# A minibinder against a YdhG-like protein

A tryptophan with an asparagine beside it marks one loop of the target, a YdhG-like domain-containing protein from Actinomycetes. The starting binder, a 65-residue protein with three helices and a short tail, lay against this loop and the neighbouring strands. All structures and effects described here came from computed models and their interface scores, with no experiment behind them.

Target sequence: MNTSSHQIGVWLDQLPADRRAEVEALAGQVRAAVPGLDEAIKWNRLTFTAGGDWHHWVCAVAATKHGASLSLHKGALLDDPERLLTGDGQYLRTVPGARAGEHAAALADLLRQAVDRQRDMLPG

Starting binder: MTFKEQYEEMLKKMGENPEEIFKILEKNAKEIMKTEEGRKIFYAYSDAYIPHELYKQSEKEGVLQ

A model of the two together, with the target as the first chain:
């Protein structure tokens, strides 16, 4: 079903041109790191998942007043040796788009880990 | 419906302490998720909790719209 593609286009068209470019660049990094993810607009974000599992979505790109930002749903579970991740939520972590661009290989590794650990939970 | 409105409706459903409720569910997730009814309950709360965290992040970061 291609309703997601239409939703994504409409959402992107609502962004200022500079934020749209930054969102598209960051989304490009996600697609390059893990081809074939499902995409949809959820929570005012371009959101990605594997295998249609929207309970355990992988990551999401937001447009902020400072630029694009990437949220990783299970970010707390990932090995982050270059310390790209920010935030203190139970699972959720964030990478600013500017840092993502400067650290493309490290981000790709985090994204591959996130897909591998998509359904993992914190130890009880 | 805007994300803010979705978030406010979710808060009405989750009550005062969504973080504490989700911690309890997570601690017991293996046991809860053994049954279909348990999975249904877990995902109802988990699906509400994640947008709660994303909304708070949106306010902190100044997410547009």

Each candidate carried mutations in the binder and was compared with the reference, the best design up to that point.

## The tryptophan loop and its surroundings

The first candidate combined p.Phe3Met, p.Glu53Asp and p.Leu64Ile. Binder Phe3 had rested on target Trp43 and Asn44, Glu53 had grazed target Leu92, and Leu64 had nestled among target Pro16, Arg19 and Ala63 to Lys65. A large loss was predicted. The binder could not be placed reliably, so no contacts explained it.

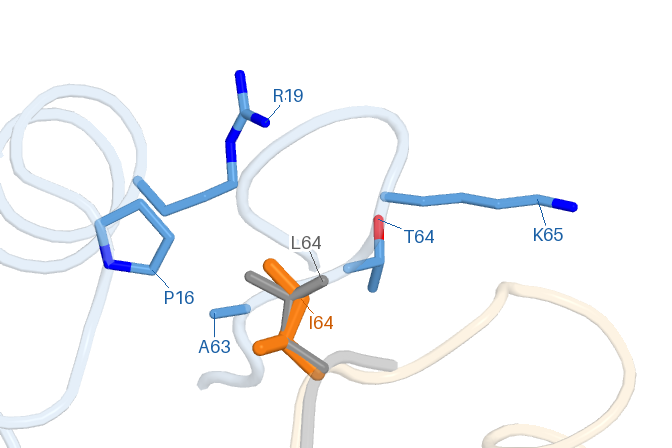
The p.Leu64Ile mutation beside target Pro16, Arg19 and Ala63 to Lys65, with the old side chain gray, the new one orange and target residues blue. The close-ups each come from a single predicted structure, whose polar contacts are dashed; a bond that most other predictions lack is treated as absent in the text.

Next came p.Ile21Glu, p.Gln57Ala and p.Gly62Asp. Binder Ile21 had no steady contact, Gln57 hydrogen-bonded to target Arg45, Ser71 and Thr94, and Gly62 paired its backbone with target Lys65. The modelled interaction got weaker. Asp62 added a hydrogen bond to target His66, but alanine cannot replace glutamine's polar bonds, which may have cost more.

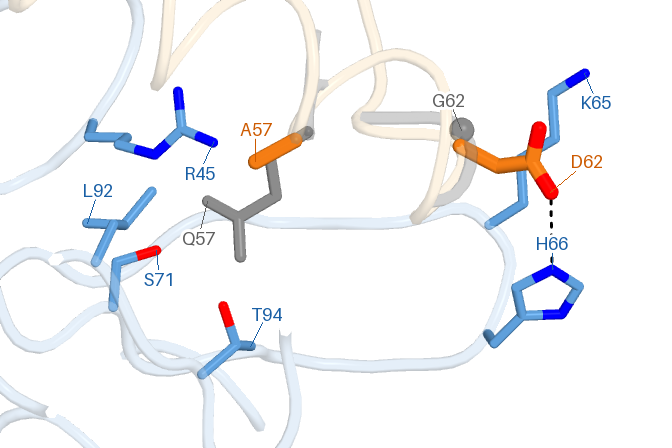
Mutations p.Gly62Asp and p.Gln57Ala with target Arg45, Lys65, His66, Ser71 and Thr94.

The pair p.Phe3Leu and p.Leu64Ala shrank the side chains lying against target Trp43 and Pro16, respectively. It was predicted to weaken binding. The pose was uncertain, leaving reduced hydrophobic packing as only a plausible cause.

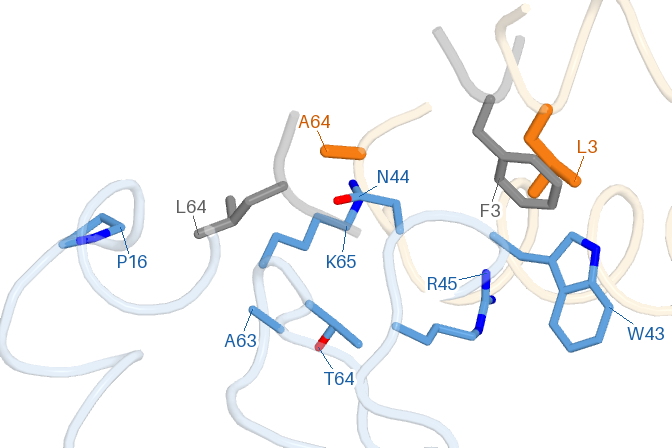
Mutations p.Leu64Ala and p.Phe3Leu with target Pro16, Trp43, Asn44 and Ala63 to Lys65.

Another candidate carried p.Lys23Gln, p.Glu26His and p.Ser58Leu. Binder Lys23 had brushed target Gln90, Glu26 had leaned on target Tyr91, and Ser58 had hydrogen-bonded to target Arg45. It was far inferior by the score. Leucine lacks serine's hydroxyl, but without a dependable pose no mutation could be singled out.

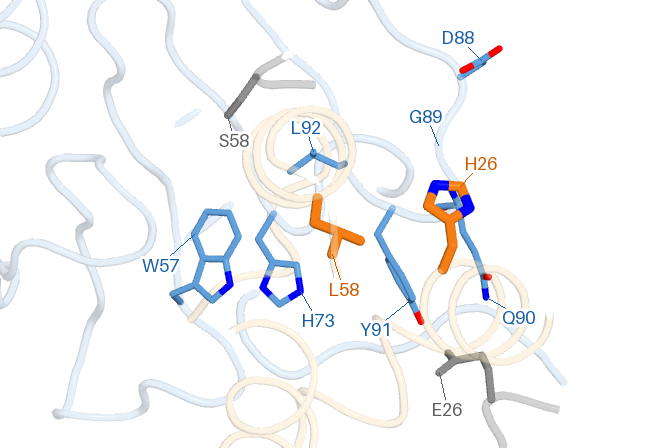
Mutations p.Glu26His and p.Ser58Leu, overlaid on the earlier pose, with target Trp57, His73, Gln90 and Tyr91.

The mutation p.Phe22Tyr added a hydroxyl to a helix 2 ring that touched target Gln90 and Tyr91. This alone was predicted to be strongly deleterious. No trustworthy pose emerged; perhaps the hydroxyl lacked room or a hydrogen-bonding partner.

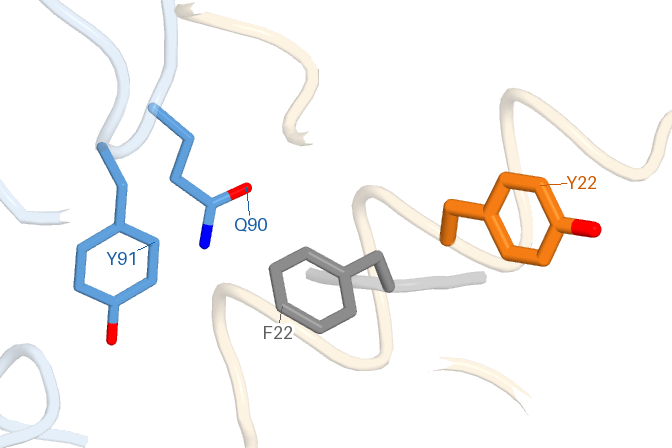
The p.Phe22Tyr mutation, overlaid on the earlier pose, with target Gln90 and Tyr91.

## Helix 3 and its neighbours

The same substitution in helix 3, p.Phe42Tyr, altered a ring lying against target Met121. It was predicted to strengthen binding and became the reference. Tyrosine kept that contact, while binder Gln57 lost its bond to target Arg45, so the contacts did not explain the gain.

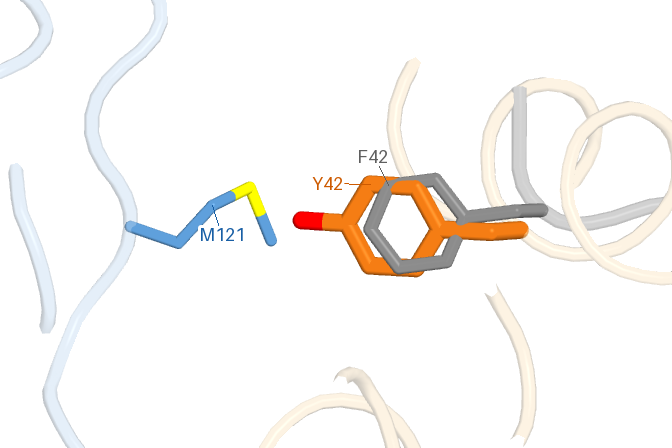
The p.Phe42Tyr mutation beside target Met121.

In helix 1, p.Phe3Ile replaced the ring resting on target Trp43 and Asn44. The modelled interaction weakened. Isoleucine made no lasting contact, suggesting that a shorter, branched side chain could not reach the loop as phenylalanine had.

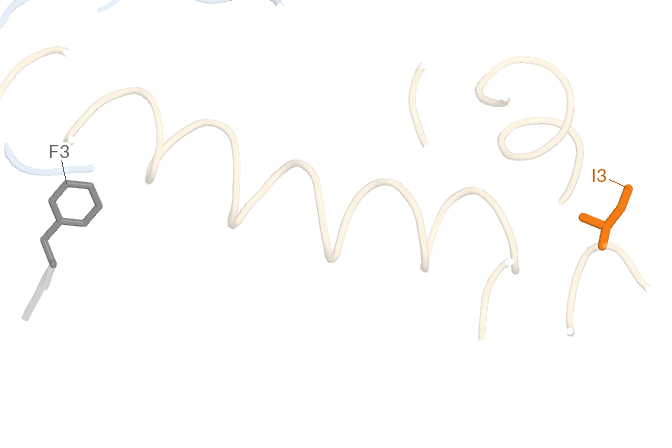
The p.Phe3Ile mutation, with the earlier binder overlaid on the new pose.

The next candidate joined p.Pro51Met and p.Glu61Leu. Binder Pro51 had only skimmed target Trp43, while Glu61 touched target Thr64 and hydrogen-bonded to target Ser69. A predicted gain made this the reference. Met51 settled against Trp43, Leu61 made only glancing contacts, and binder Gln57 recovered its bond to target Arg45. Methionine's flexible, nonpolar chain probably suited the indole ring, and removing proline may have steadied the helix.

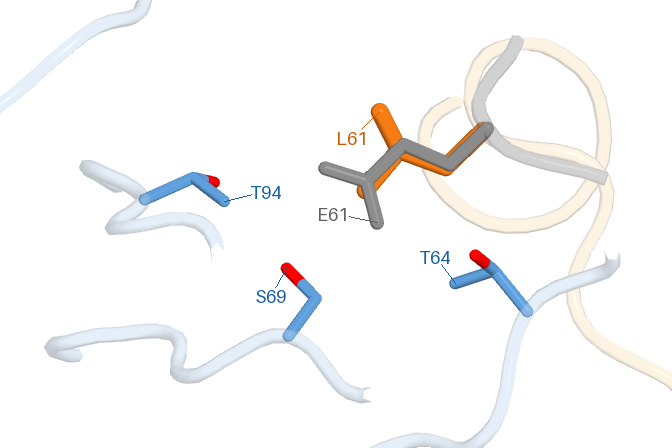
The p.Glu61Leu mutation with target Thr64, Ser69 and Thr94.

Two reversions followed, p.Tyr42Phe and p.Leu61Glu, at positions that now had little or no steady contact. Together they were predicted to be neutral, and the reference stood. Phe42 regained target Met121 and Glu61 its bond to target Ser69, while binder Gln57 lost bonds to target Arg45 and Ser71. Because this candidate differed from the starting binder only by Met51, that residue appeared to carry much of the improvement so far.

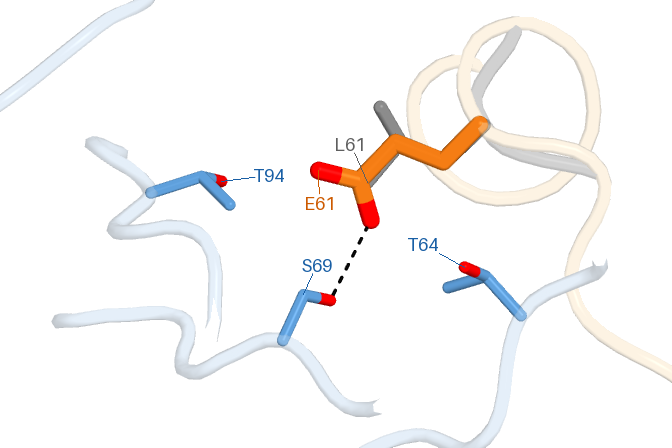
The p.Leu61Glu mutation with target Thr64, Ser69 and Thr94.

Then p.Ile50Phe, p.His52Thr and p.Gly62Glu were combined. Binder Ile50 had touched target Trp57, His73 and Leu92, His52 had no regular partner, and Gly62 offered only its backbone to target Lys65. The candidate was superior by the score, and all three mutations were carried forward. Phe50 lay against target His73, Lys74 and Tyr91, while Thr52 made no steady contact. Glu62 kept the backbone pairing and added a salt bridge to Lys65 and a hydrogen bond to target His66. Aromatic packing, charge pairing or both could have helped.

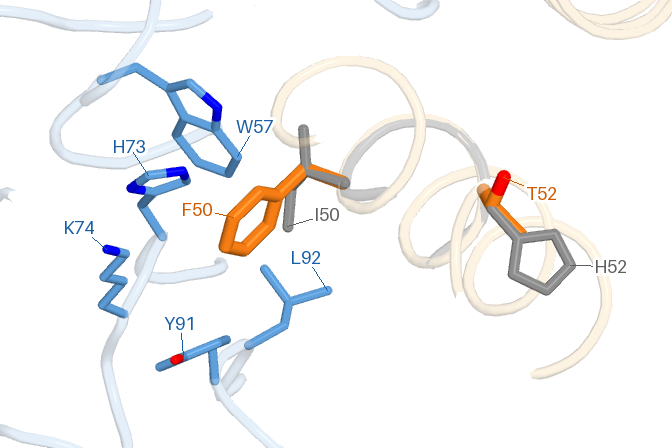
Mutations p.Ile50Phe and p.His52Thr with target Trp57, His73, Lys74, Tyr91 and Leu92.

With p.Gln57Glu, a charge was placed on the side chain bonded to target Arg45, Ser71 and Thr94. Predicted binding was essentially unchanged, and glutamine stayed. Glutamate formed a salt bridge with Arg45 and kept the other bonds, suggesting that reach and hydrogen bonding mattered more than charge.

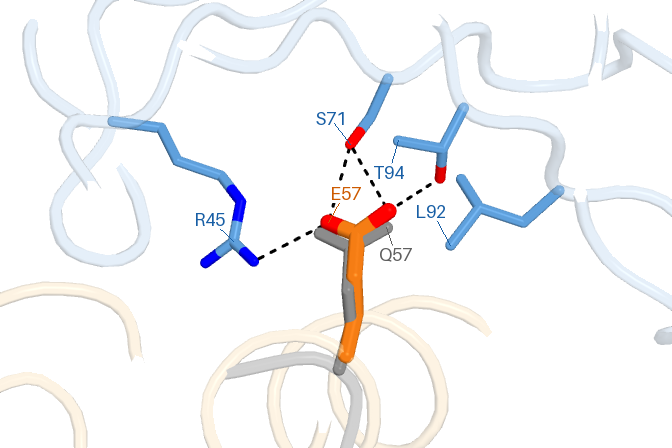
The p.Gln57Glu mutation with target Arg45, Ser71 and Thr94.

The pair p.Asp47Thr and p.Gln57Asp changed that same glutamine and an aspartate hydrogen-bonded to target His55. The result was a predicted loss. Thr47 scarcely reached His55, and Asp57 touched target Leu92 but retained only the bond to Thr94. Aspartate was probably too short to span the site, although either mutation could have contributed.

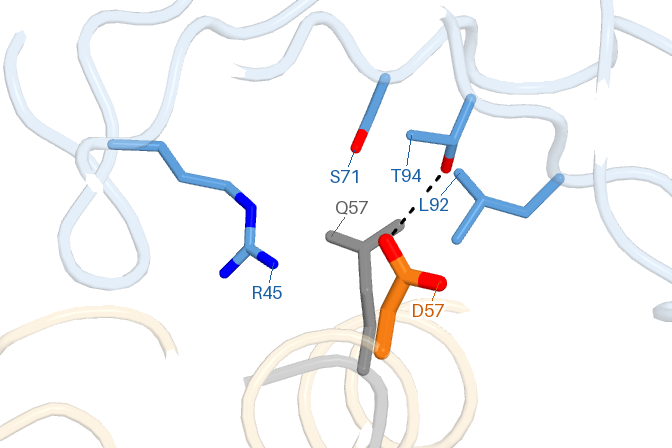
The p.Gln57Asp mutation with target Arg45, Ser71, Leu92 and Thr94.

Another candidate paired p.Phe22Met, at a ring now just grazing target Tyr91, with p.Asp47Ser, at the partner of target His55. It was inferior by the score. Met22 had no steady contact and Ser47 lost the hydrogen bond. As with threonine, a small hydroxyl seemed a poor substitute for the carboxylate, though neither was tested alone.

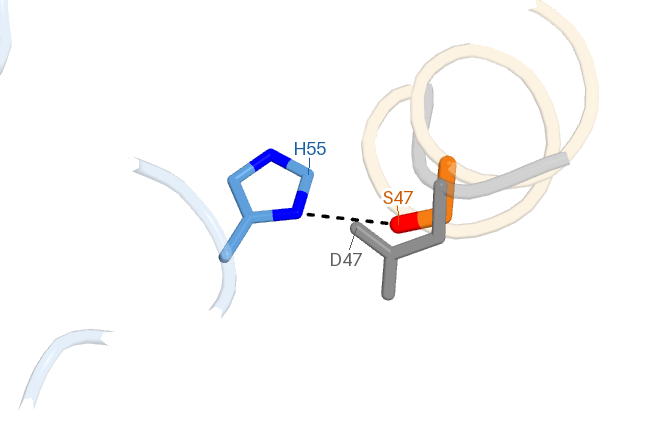
The p.Asp47Ser mutation beside target His55.

## The tail and the aromatic contacts

In the tail, p.Val63Phe enlarged a residue resting on target Ala62. The modelled interaction became much weaker. Phe63 lay instead against target Trp11, Gln14, Leu15 and Asn44, while binder Gln57 and Ser58 lost hydrogen bonds. The bulky ring apparently shifted the tail, gaining contacts at the expense of the polar network.

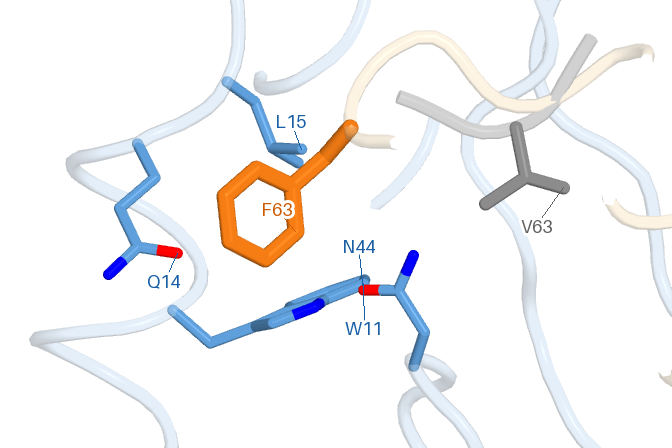
The p.Val63Phe mutation with target Trp11, Gln14, Leu15 and Asn44, the earlier binder overlaid on the new pose.

Mutations p.Phe3Asn and p.Ala29Phe altered the binder's contacts with target Trp43 and Asn44 and with target Pro123, respectively. They were predicted to weaken binding greatly. Phe29 extended to target Leu122, but Asn3 only brushed the tryptophan loop. Losing the ring at position 3 was a likely contributor, given the isoleucine result.

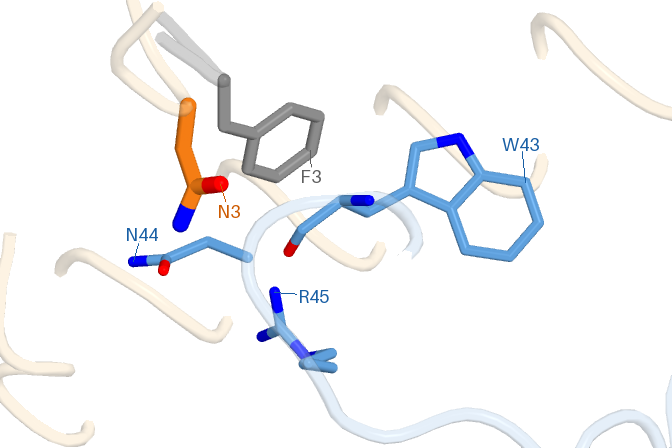
The p.Phe3Asn mutation with target Trp43, Asn44 and Arg45.

Both p.Gln6Ile and p.Met51Leu affected neighbours of target Trp43, which Gln6 touched lightly and Met51 more firmly. A large predicted loss followed. Ile6 had no steady contact, and although Leu51 still met Trp43, binder Phe3 lost its hold on the loop. Either branched side chain may have disturbed this cluster.

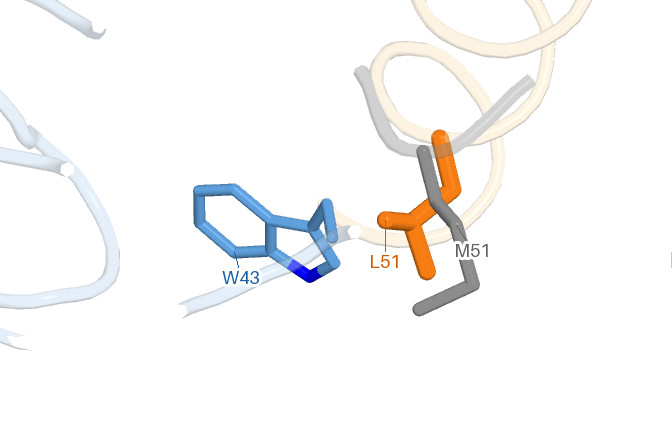
The p.Met51Leu mutation beside target Trp43.

The next candidate carried p.Met51Ser, p.Gln57Lys and p.Leu61Gln. These replaced the packing on target Trp43, the bonds to target Arg45, Ser71 and Thr94, and light contacts around target Ser69. The combination was predicted to be strongly deleterious. Ser51 hydrogen-bonded to Trp43 and Gln61 to Ser69, but Lys57 merely rested on target Leu92. Lost packing, lost bonds and a positive charge near Arg45 were all plausible costs.

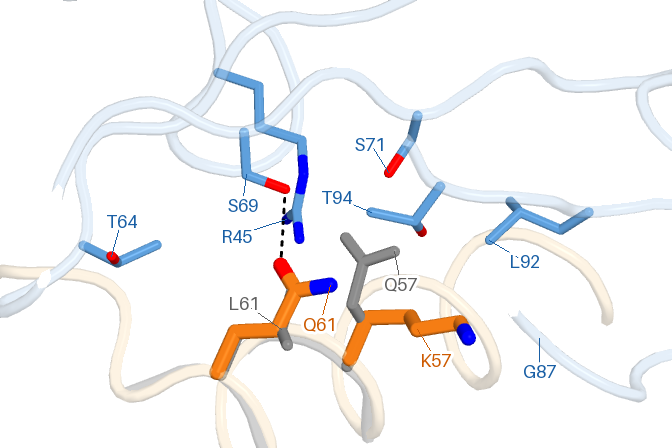
Mutations p.Gln57Lys and p.Leu61Gln with target Arg45, Ser69, Ser71, Leu92 and Thr94.

Mutations p.Phe3Tyr, p.Glu26Lys and p.Val63Ile were then combined. Binder Phe3 had covered target Trp43 and Asn44, Glu26 had hydrogen-bonded to target Gln90 and Tyr91, and Val63 had touched target Ala62. Predicted binding weakened. Tyr3 and Ile63 kept their partners, but Lys26 lost the bond to Tyr91 and binder Met51 slipped off Trp43. The contacts did not identify a single cause.

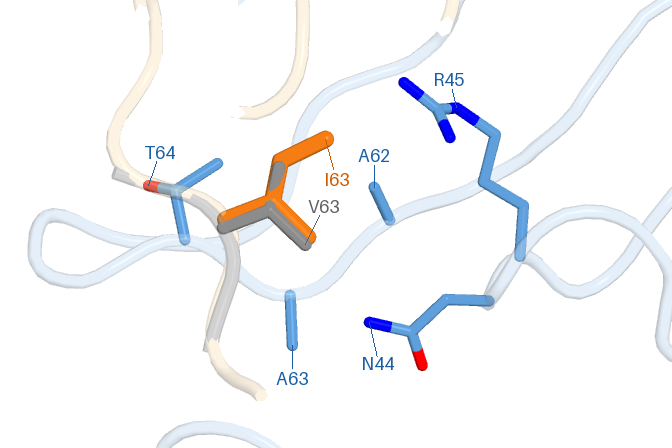
The p.Val63Ile mutation with target Asn44, Arg45 and Ala62 to Thr64.

The combination p.Tyr42Glu, p.Tyr43Lys and p.Phe50Leu removed rings from helix 3. Binder Tyr42 had rested on target Pro123, Tyr43 on target His55 and His56, and Phe50 on target His73, Lys74 and Tyr91. This candidate was far inferior by the score. Glu42 made no steady contact, Lys43 kept only His55, and Leu50 exchanged Lys74 and Tyr91 for target Trp43 and Trp57. The loss of broad aromatic surfaces probably mattered, though their shares could not be separated.

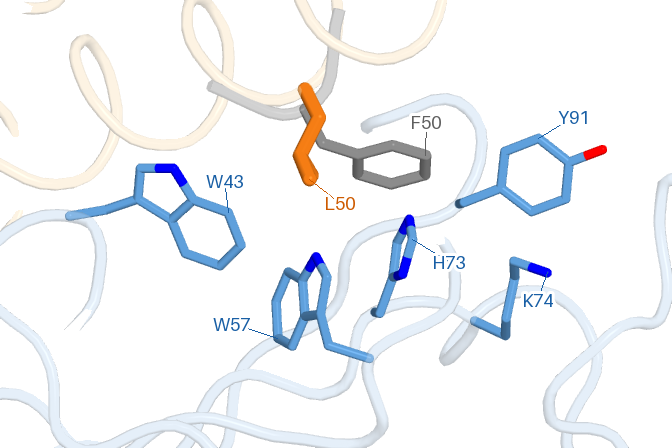
The p.Phe50Leu mutation with target Trp43, Trp57, His73, Lys74 and Tyr91.

## The whole interface

The best design carried p.Phe42Tyr, p.Ile50Phe, p.Pro51Met, p.His52Thr, p.Glu61Leu and p.Gly62Glu. It was far superior to the starting binder by the score, and its interface was modelled with confidence.

Final binder: MTFKEQYEEMLKKMGENPEEIFKILEKNAKEIMKTEEGRKIYYAYSDAYFMTELYKQSEKLEVLQ

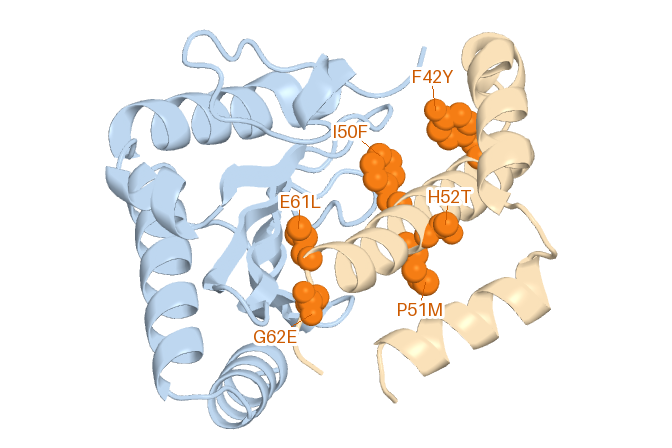
The final complex, with the target pale blue, the binder pale orange and side chains that differ from the start as orange spheres.

The predictions favored surrounding target Trp43 with nonpolar binder side chains: Phe3, Met51 and the never-mutated Leu54. They also favored a long hydrogen-bonding residue, glutamine or glutamate, at binder position 57, facing target Arg45, Ser71 and Thr94. In the tail, the preferred model had compact Val63 on target Ala62 and Leu64 beside target Pro16 and Arg19.

Other preferences rested on combined mutations and were less certain. These included binder rings at positions 43 and 50 against the target's histidines, Asp47 for target His55, Ser58 for target Arg45, Glu26 for target Gln90 and Tyr91, and Glu62 for target Lys65 and His66. The clearest changes to avoid, by prediction, were isoleucine at binder position 3, tyrosine at 22 and phenylalanine at 63. Candidates with a short or positively charged side chain at 57 also scored worse.